The target is ferredoxin from Pyrobaculum islandicum.

Target sequence: MAELAKYERVVIDQDICISCGACVAACPYQALELDENGKSRLIWEKCKDDFSCVAVCPVKAISKASEATPEAKAKKGWYRFGKSLTPEEQKAFEEWKTKYGITAPPV

Starting minibinder sequence: SEWDFLREFFRGIRSKDFRELLKNEDLKKAYIEFVKDFMKVVEEKGLSEEMKRKARDFEREFIAVVKRGKDGNPEEAARELMRLMKDFMRSIQQ

Backbone model:
């Protein structure tokens, strides 16, 4: 069942990120990590629309996907999968990209 | 730039050993609040040379406490880190 399709998730503008790690500490689903450059990165399938990461980001680098700018949605590097997706989950991912105008590829 | 200083500062205090200490829920809450409060001060006052010096002194002390927690008592280290963050904030909010 493609329950992953119901979550809006977040978009992360890594150019704004100051590498503080507050978003990683705040997320109860461990859906966020810091990448090799210390930048916040979303683990797509773990996000369940908690949005603590949005609330705690002191520089507003993280936005709900519906509220993020097209520029942020197009940048590379800010999300990845933490697992191999089933065909149903892959369909949910493609629907998510279409619904929220996400043009960036996953890492 | 101010952004470069902030990134280096947070990279310095955000170690693997500190990440383990953040399993302490009180420290986790304090760190999240600290980040918010510090960045609010930076937004309101800018990042003066005096503030940079205080931040570097804080970073040095922070790292030393984290090392002691790794080698000894993590609960006491967490309490010390919370005190350090509070004292630092008081020193820059005047």
């Amino acid at each position: 069942m493609a329950e992953l399709a119901k979550y809006e998730r977040v978009v992360i503008d890594q150019d704004i990120c100051i590498s503080c790690g507050a978003c990683v500490a705040a997320c109860p689903y461990q859906a966020l990590e810091l990448d090799e450059n210390g930048k916040s990165r979303l683990i797509w399938e773990k996000c369940k629309d908690d949005f603590s990461c949005v609330a705690v980001c002191p520089v507003k680098a993280i936005s709900k996907a519906s509220e993020a700018t097209p520029e942020a949605k197009a940048k590379k590097g800010w999300y990845r999968f933490g697992k191999s997706l089933t065909p149903e989950e892959q369909k949910a991912f493609e629907e998510w990209k279409t619904k929220y105008g996400i043009t960036a590829p996953p890492v | 730039s101010e952004w470069d200083f902030l990134r280096e500062f947070f990279r310095g205090i955000r170690s693997k050993d500190f990440r383990e200490l953040l399993k302490n829920e009180d420290l986790k809450k304090a760190y999240i609040e600290f980040v918010k409060d510090f960045m609010k001060v930076v937004e309101e006052k800018g990042l003066s040379e005096e503030m940079k010096r205080k931040a570097r002194d804080f970073e040095r002390e922070f790292i030393a406490v984290v090392k002691r927690g790794k080698d000894g008592n993590p609960e006491e280290a967490a309490r010390e880190l919370m005190r350090l963050m509070k004292d630092f904030m008081r020193s820059i909010q005047q």

None of these binders was made or tested; structures and binding effects alike are predictions.

Would the W3M and I32W variant hurt the binder's grip? In the binder's helix 1, Trp3 hydrogen-bonds to the backbone of target Ile16 and touches Ile18 and Val59. In helix 3, Ile32 rests against target Ala25, Ala26 and Val56.

Prediction: Yes, it would weaken binding greatly, and no reliable bound arrangement emerges. Tryptophan may be too bulky at 32, though losing Trp3 could contribute. The starting design remains the template for further edits.

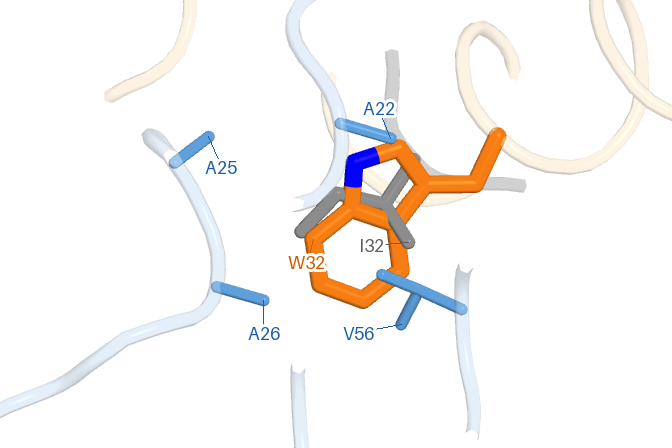
I32W near target Ala22, Ala25, Ala26 and Val56, with the old side chain gray, the new orange and the target blue. Here and below, any dashes link polar atoms that lie close in one sampled model; the text follows the consensus of the predictions, so the two can differ.

Would R7F and R19Y strengthen the grip? Binder Arg7 hydrogen-bonds to the backbone of target Asp15 and Cys17, touches Ile18 and sits near the similarly charged Lys39. In helix 2, Arg19 only grazes target Val24.

Prediction: Yes, they strengthen binding, and this becomes the template. Phe7 lies against target Ile18, Ser19 and Lys39, while Tyr19 meets target Val24 and hydrogen-bonds to the Gly21 backbone. Relieved repulsion, added packing or both may be responsible.

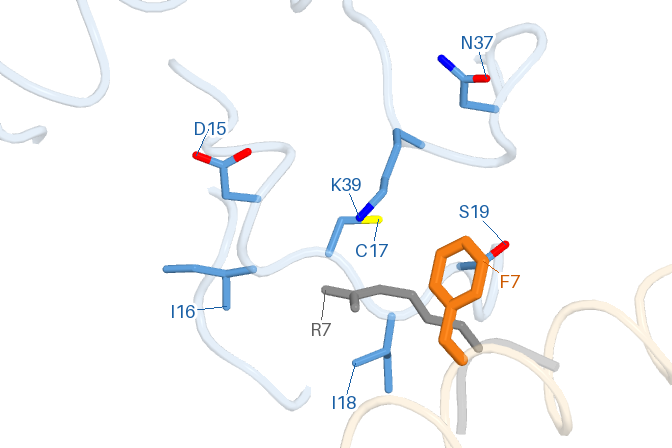
R7F near target Asp15, Cys17, Ile18, Ser19 and Lys39.

What happens to binding if we go with Y19A and V35Y? Binder Tyr19 contacts target Gly21 and Val24, and Val35, in helix 3, nestles against target Cys20, Ala22 and Pro58.

Prediction: Binding gets much weaker, and the binder cannot be placed with confidence. Tyrosine may overfill valine's space, while alanine gives up the ring at 19.

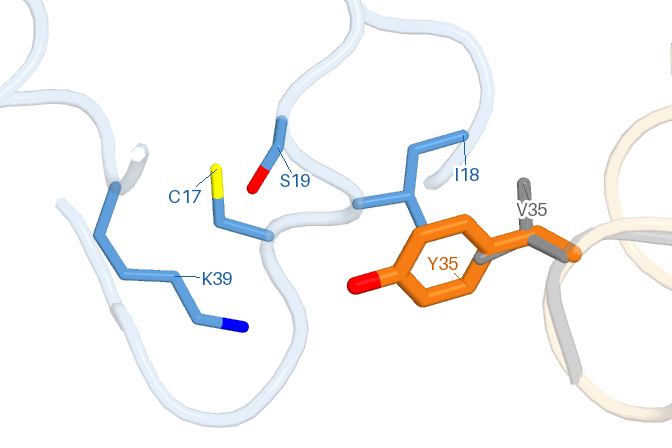
V35Y, with the old binder laid onto the new pose, and target Cys17, Ile18, Ser19 and Lys39.

What's the binding outcome of W3R, F7R and K36I? The template's Trp3 contacts target Ile16 and Ile18, and its Phe7 meets target Ile18, Ser19 and Lys39. Lys36, in helix 3, has no lasting partner.

Prediction: No meaningful shift, so the template stays. Arg3 keeps the backbone bond to target Ile16, Arg7 regains its own backbone bonds, and Ile36 reaches target Val56. Binder Arg14 and Tyr19 each lose a hydrogen bond, so gains and losses may cancel.

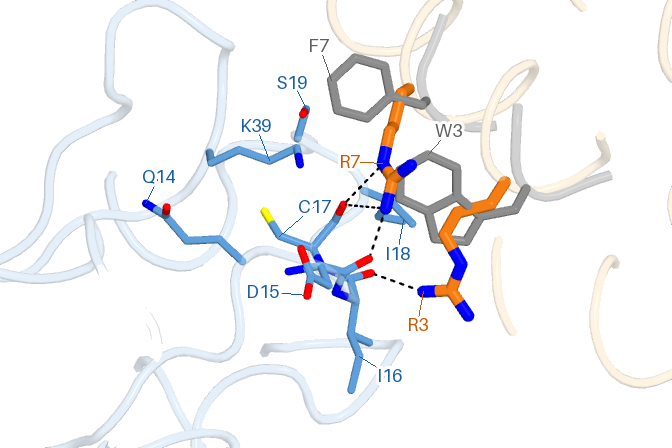
F7R and W3R near target Asp15, Ile16, Cys17, Ile18 and Lys39.

Would the W3R, K36I and A55M variant hurt the grip? Binder Trp3 contacts target Ile16 and Ile18, whereas Lys36 and helix 4's Ala55 make no consistent contact.

Prediction: No, it would improve it, and all three edits enter the template. Arg3 touches target Ile16, Ile36 meets target Val56, and Met55 finds no partner. The new hydrophobic pairing with Val56 is a plausible cause, but no edit is isolated.

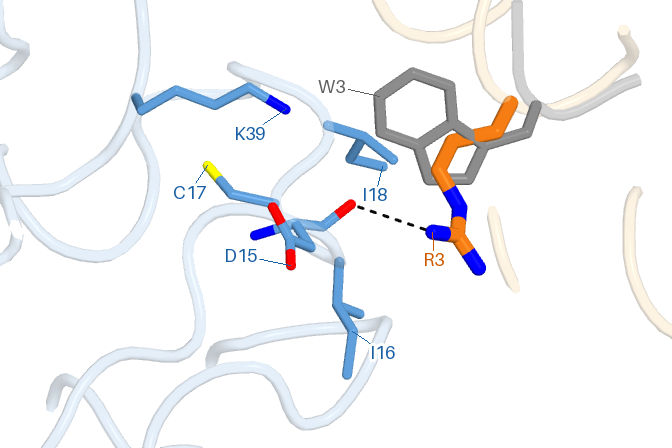
W3R near target Asp15, Ile16 and Ile18.

Would F10S and Y19F strengthen the binder's hold? Phe10, in helix 1, covers target Ile18, Ser19 and Cys20. Binder Tyr19 touches target Val24 and bonds to the Gly21 backbone.

Prediction: No, they weaken it. Ser10 hydrogen-bonds to the backbone of target Ile18 but packs only against Cys20. Phe19 loses its hydrogen bond while adding target Leu34. The new contacts apparently cannot repay the missing ring and hydroxyl.

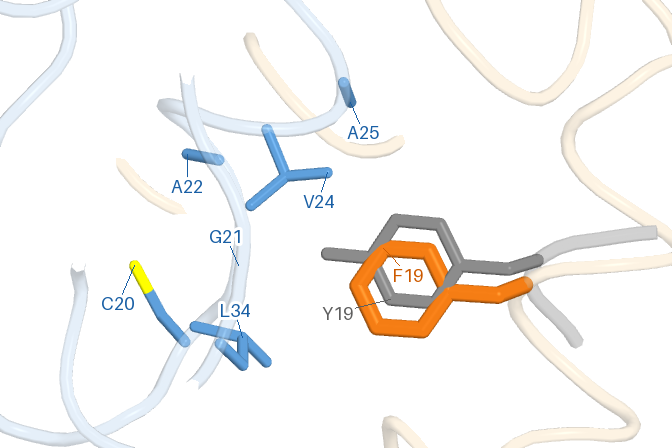
Y19F near target Gly21, Val24 and Leu34.

What happens if we go with F10W and I36D? Binder Phe10 lies across target Ile18, Ser19 and Cys20, and Ile36 leans on target Val56.

Prediction: Binding gets far weaker. Trp10 keeps target Ile18 and Cys20, but neither Asp36 nor binder Ile32 holds target Val56. A carboxylate probably suits that hydrophobic spot poorly, and the larger ring may also cost something.

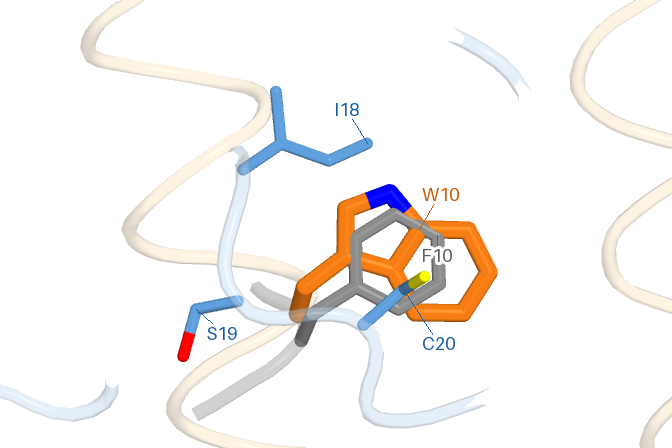
F10W near target Ile18, Ser19 and Cys20.

What's the binding outcome of L22V, K28L and I36D? Helix 2's Leu22 brushes target Ala25, helix 3's Lys28 rests on that same alanine, and Ile36 meets target Val56.

Prediction: A large reduction. Val22 and Leu28 keep their predecessors' contacts, but Asp36 leaves target Val56 and only skims Pro58. Aspartate at 36 is common to two steep declines, making it the likeliest cause.

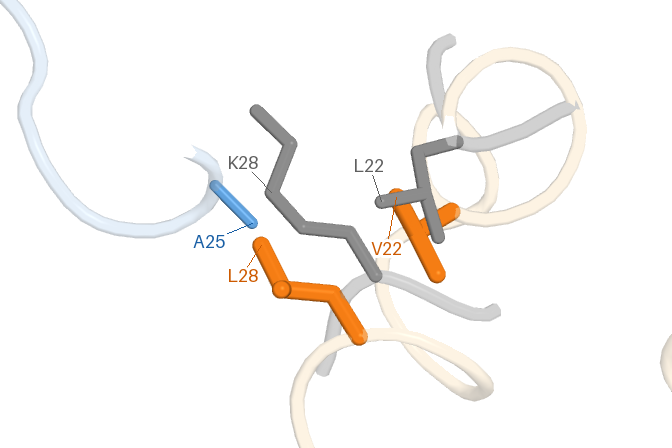
K28L and L22V near target Ala25.

Would the F10Y and L22I variant hurt the grip? Binder Phe10 covers target Ile18, Ser19 and Cys20, while Leu22 hardly reaches target Ala25.

Prediction: Yes, it would weaken binding slightly. Both new residues keep the same partners, so the contacts offer no clear explanation.

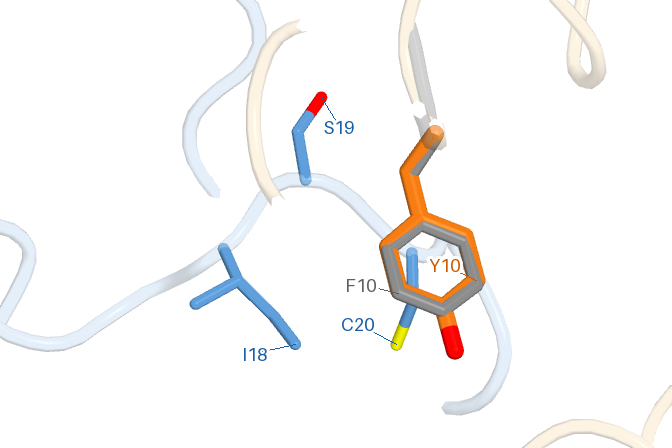
F10Y near target Ile18, Ser19 and Cys20.

Would V35I and M39T strengthen the grip? Binder Val35 sits against target Cys20, Ala22 and Pro58. A turn along helix 3, Met39 spans target Ile18 and Pro58.

Prediction: No, they weaken it sharply. Ile35 keeps valine's partners, but Thr39 reaches only target Pro58, and binder Ile36 loses target Val56. Threonine is probably too short and polar to replace methionine's bridge.

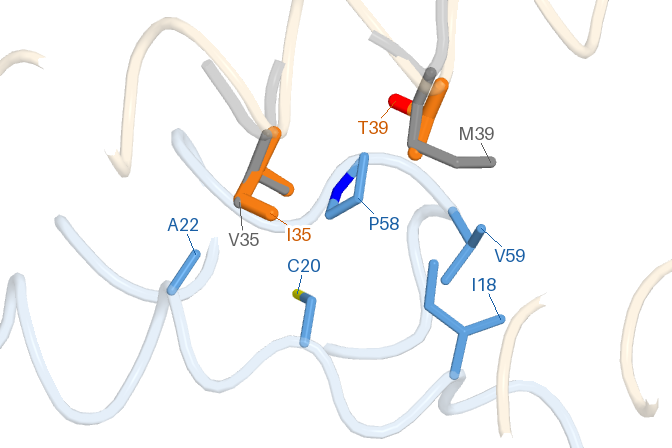
V35I and M39T near target Ile18, Cys20, Ala22 and Pro58.

What happens to binding with F7R and R14M? Binder Phe7 touches target Ile18, Ser19, Gly38 and Lys39. Arg14, in a binder loop, hydrogen-bonds to target Ser19 and touches Leu34.

Prediction: It improves slightly, and both edits join the template. Arg7 again bonds to the backbone of target Asp15 and Cys17, and Met14 settles against target Cys20, Gly21 and Leu34. Together these may just outweigh the lost hydrogen bonds and the repulsion from target Lys39.

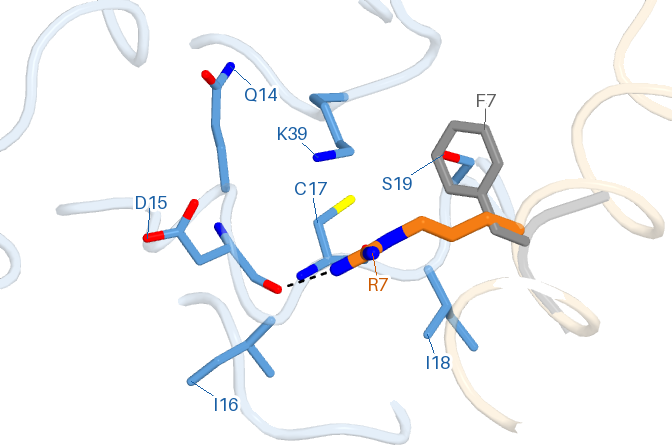
F7R near target Asp15, Cys17, Ile18 and Lys39.

What's the binding outcome of D4E and V35I? Asp4, in helix 1, has no regular partner, while Val35 contacts target Cys20, Ala22 and Pro58.

Prediction: No meaningful shift, and the template stands. Glu4 stays free and Ile35 keeps the same partners, although binder Ile36 loses target Val56. Isoleucine thus seems tolerable, which points to M39T in the earlier decline.

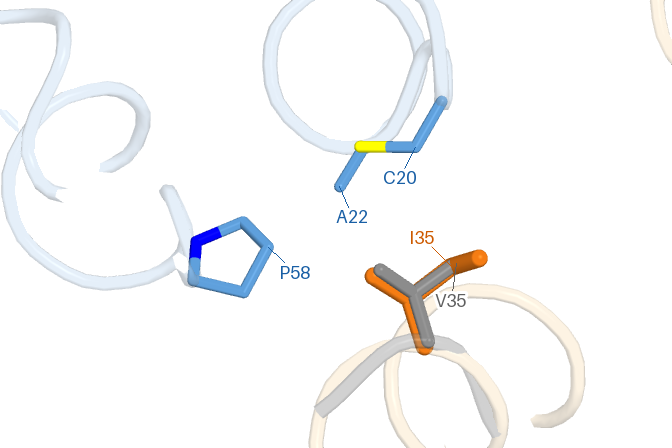
V35I near target Cys20, Ala22 and Pro58.

Would the Y19V and I32M variant hurt the grip? Binder Tyr19 now touches only target Val24, and Ile32 meets target Ala25, Ala26 and Val56.

Prediction: Yes, it would weaken binding. Met32 retains those partners, but Val19 falls out of contact. Valine probably lacks the reach, though methionine's flexibility could also carry a cost.

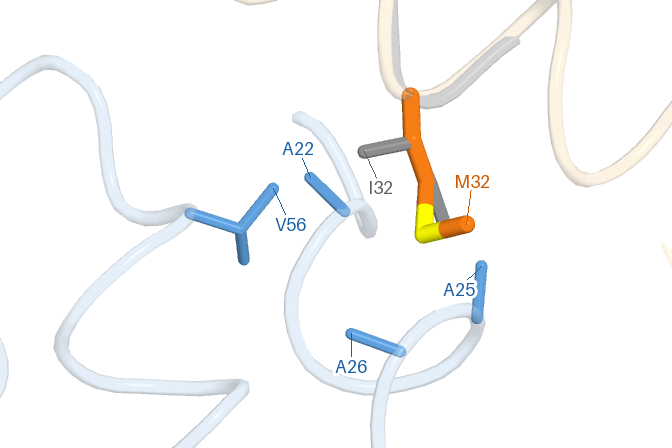
I32M near target Ala25, Ala26 and Val56.

Would R7D and V35E strengthen the hold? Binder Arg7 bonds to the backbone of target Asp15 and Cys17, and Val35 fits against target Cys20, Ala22 and Pro58.

Prediction: No, they weaken it severely, leaving no trustworthy model of the complex. Aspartate cannot donate arginine's hydrogen bonds, and glutamate would bring charge to a nonpolar patch; either could explain the loss.

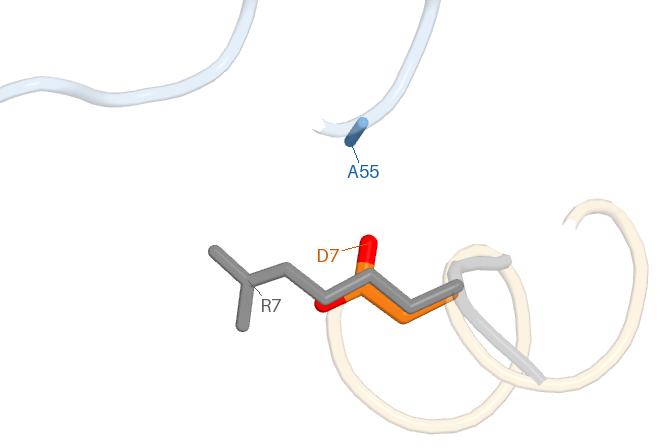
R7D, with the old binder laid onto the new pose, and target Ala55.

What happens if we go with V35H and M39I? Binder Val35 touches target Cys20, Ala22 and Pro58, while Met39 links target Ile18 and Pro58.

Prediction: Binding gets much weaker, and the binder's placement becomes uncertain. Histidine may be too large and polar, and isoleucine may lack methionine's reach.

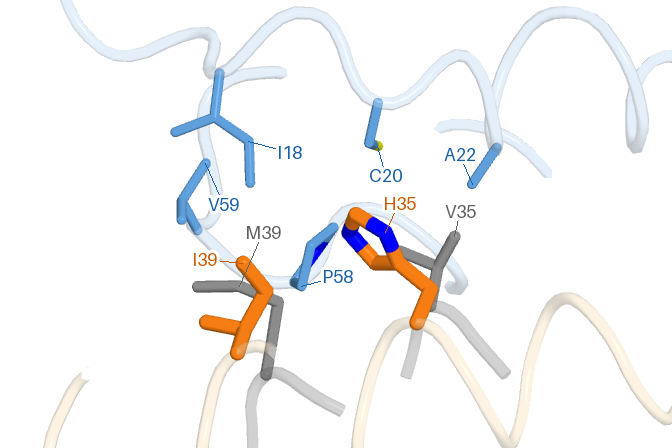
V35H and M39I near target Ile18, Cys20, Ala22 and Pro58.

What's the binding outcome of E8D and I36M? Glu8, in helix 1, makes no persistent contact, and Ile36 rests on target Val56.

Prediction: No meaningful shift, so neither edit is kept. Asp8 remains free and Met36 still meets target Val56, suggesting that either hydrophobic side chain serves.

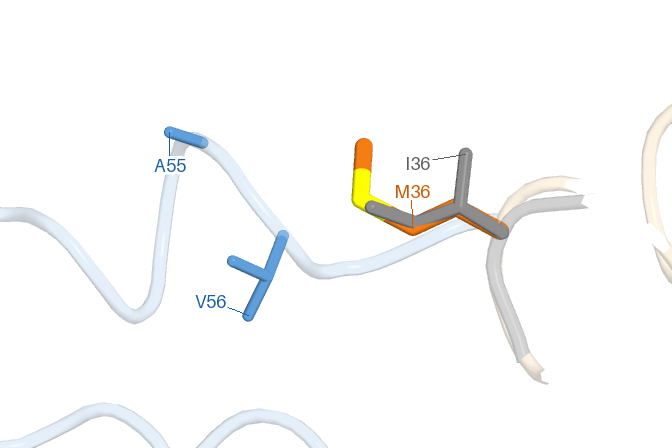
I36M near target Ala55 and Val56.

The best design is the template formed by F7R and R14M. It differs from the start by W3R, R14M, R19Y, K36I and A55M, and is predicted to bind far better, with a confidently modelled interface.

Final sequence: SERDFLREFFRGIMSKDFYELLKNEDLKKAYIEFVIDFMKVVEEKGLSEEMKRKMRDFEREFIAVVKRGKDGNPEEAARELMRLMKDFMRSIQQ

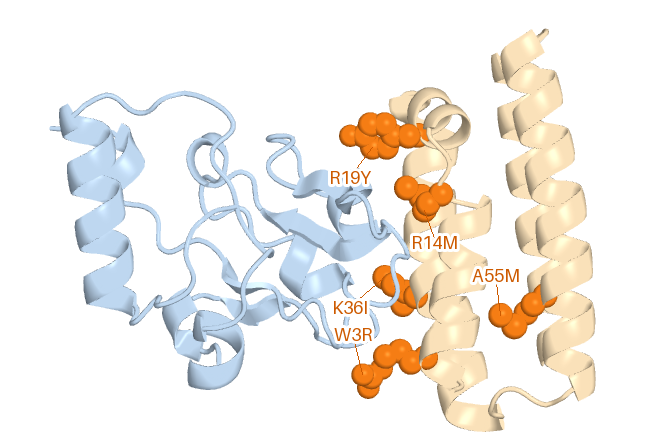
The final complex, with the target pale blue, the binder pale orange and side chains that differ from the start as orange spheres.

So what does this target want? The predictions favor hydrophobic cover for its loop around Ile18 and Cys20, supplied by binder Leu6, Phe10 and Met14. Around that cover, binder Arg3, Arg7 and Tyr31 hydrogen-bond to the target's backbone, and Tyr19 reaches target Val24. Along helix 3, they favor nonpolar side chains of fitting size against target Ala22, Ala25, Ala26, Val56 and Pro58: isoleucine at 32, valine or isoleucine at 35, isoleucine or methionine at 36, and a long methionine at 39.

Because edits came in groups, the warnings are inferences. The predictions disfavor acidic residues at binder positions 7, 35 and 36, rings at 32 and 35, shorter side chains at 19 and 39, and replacing Phe10.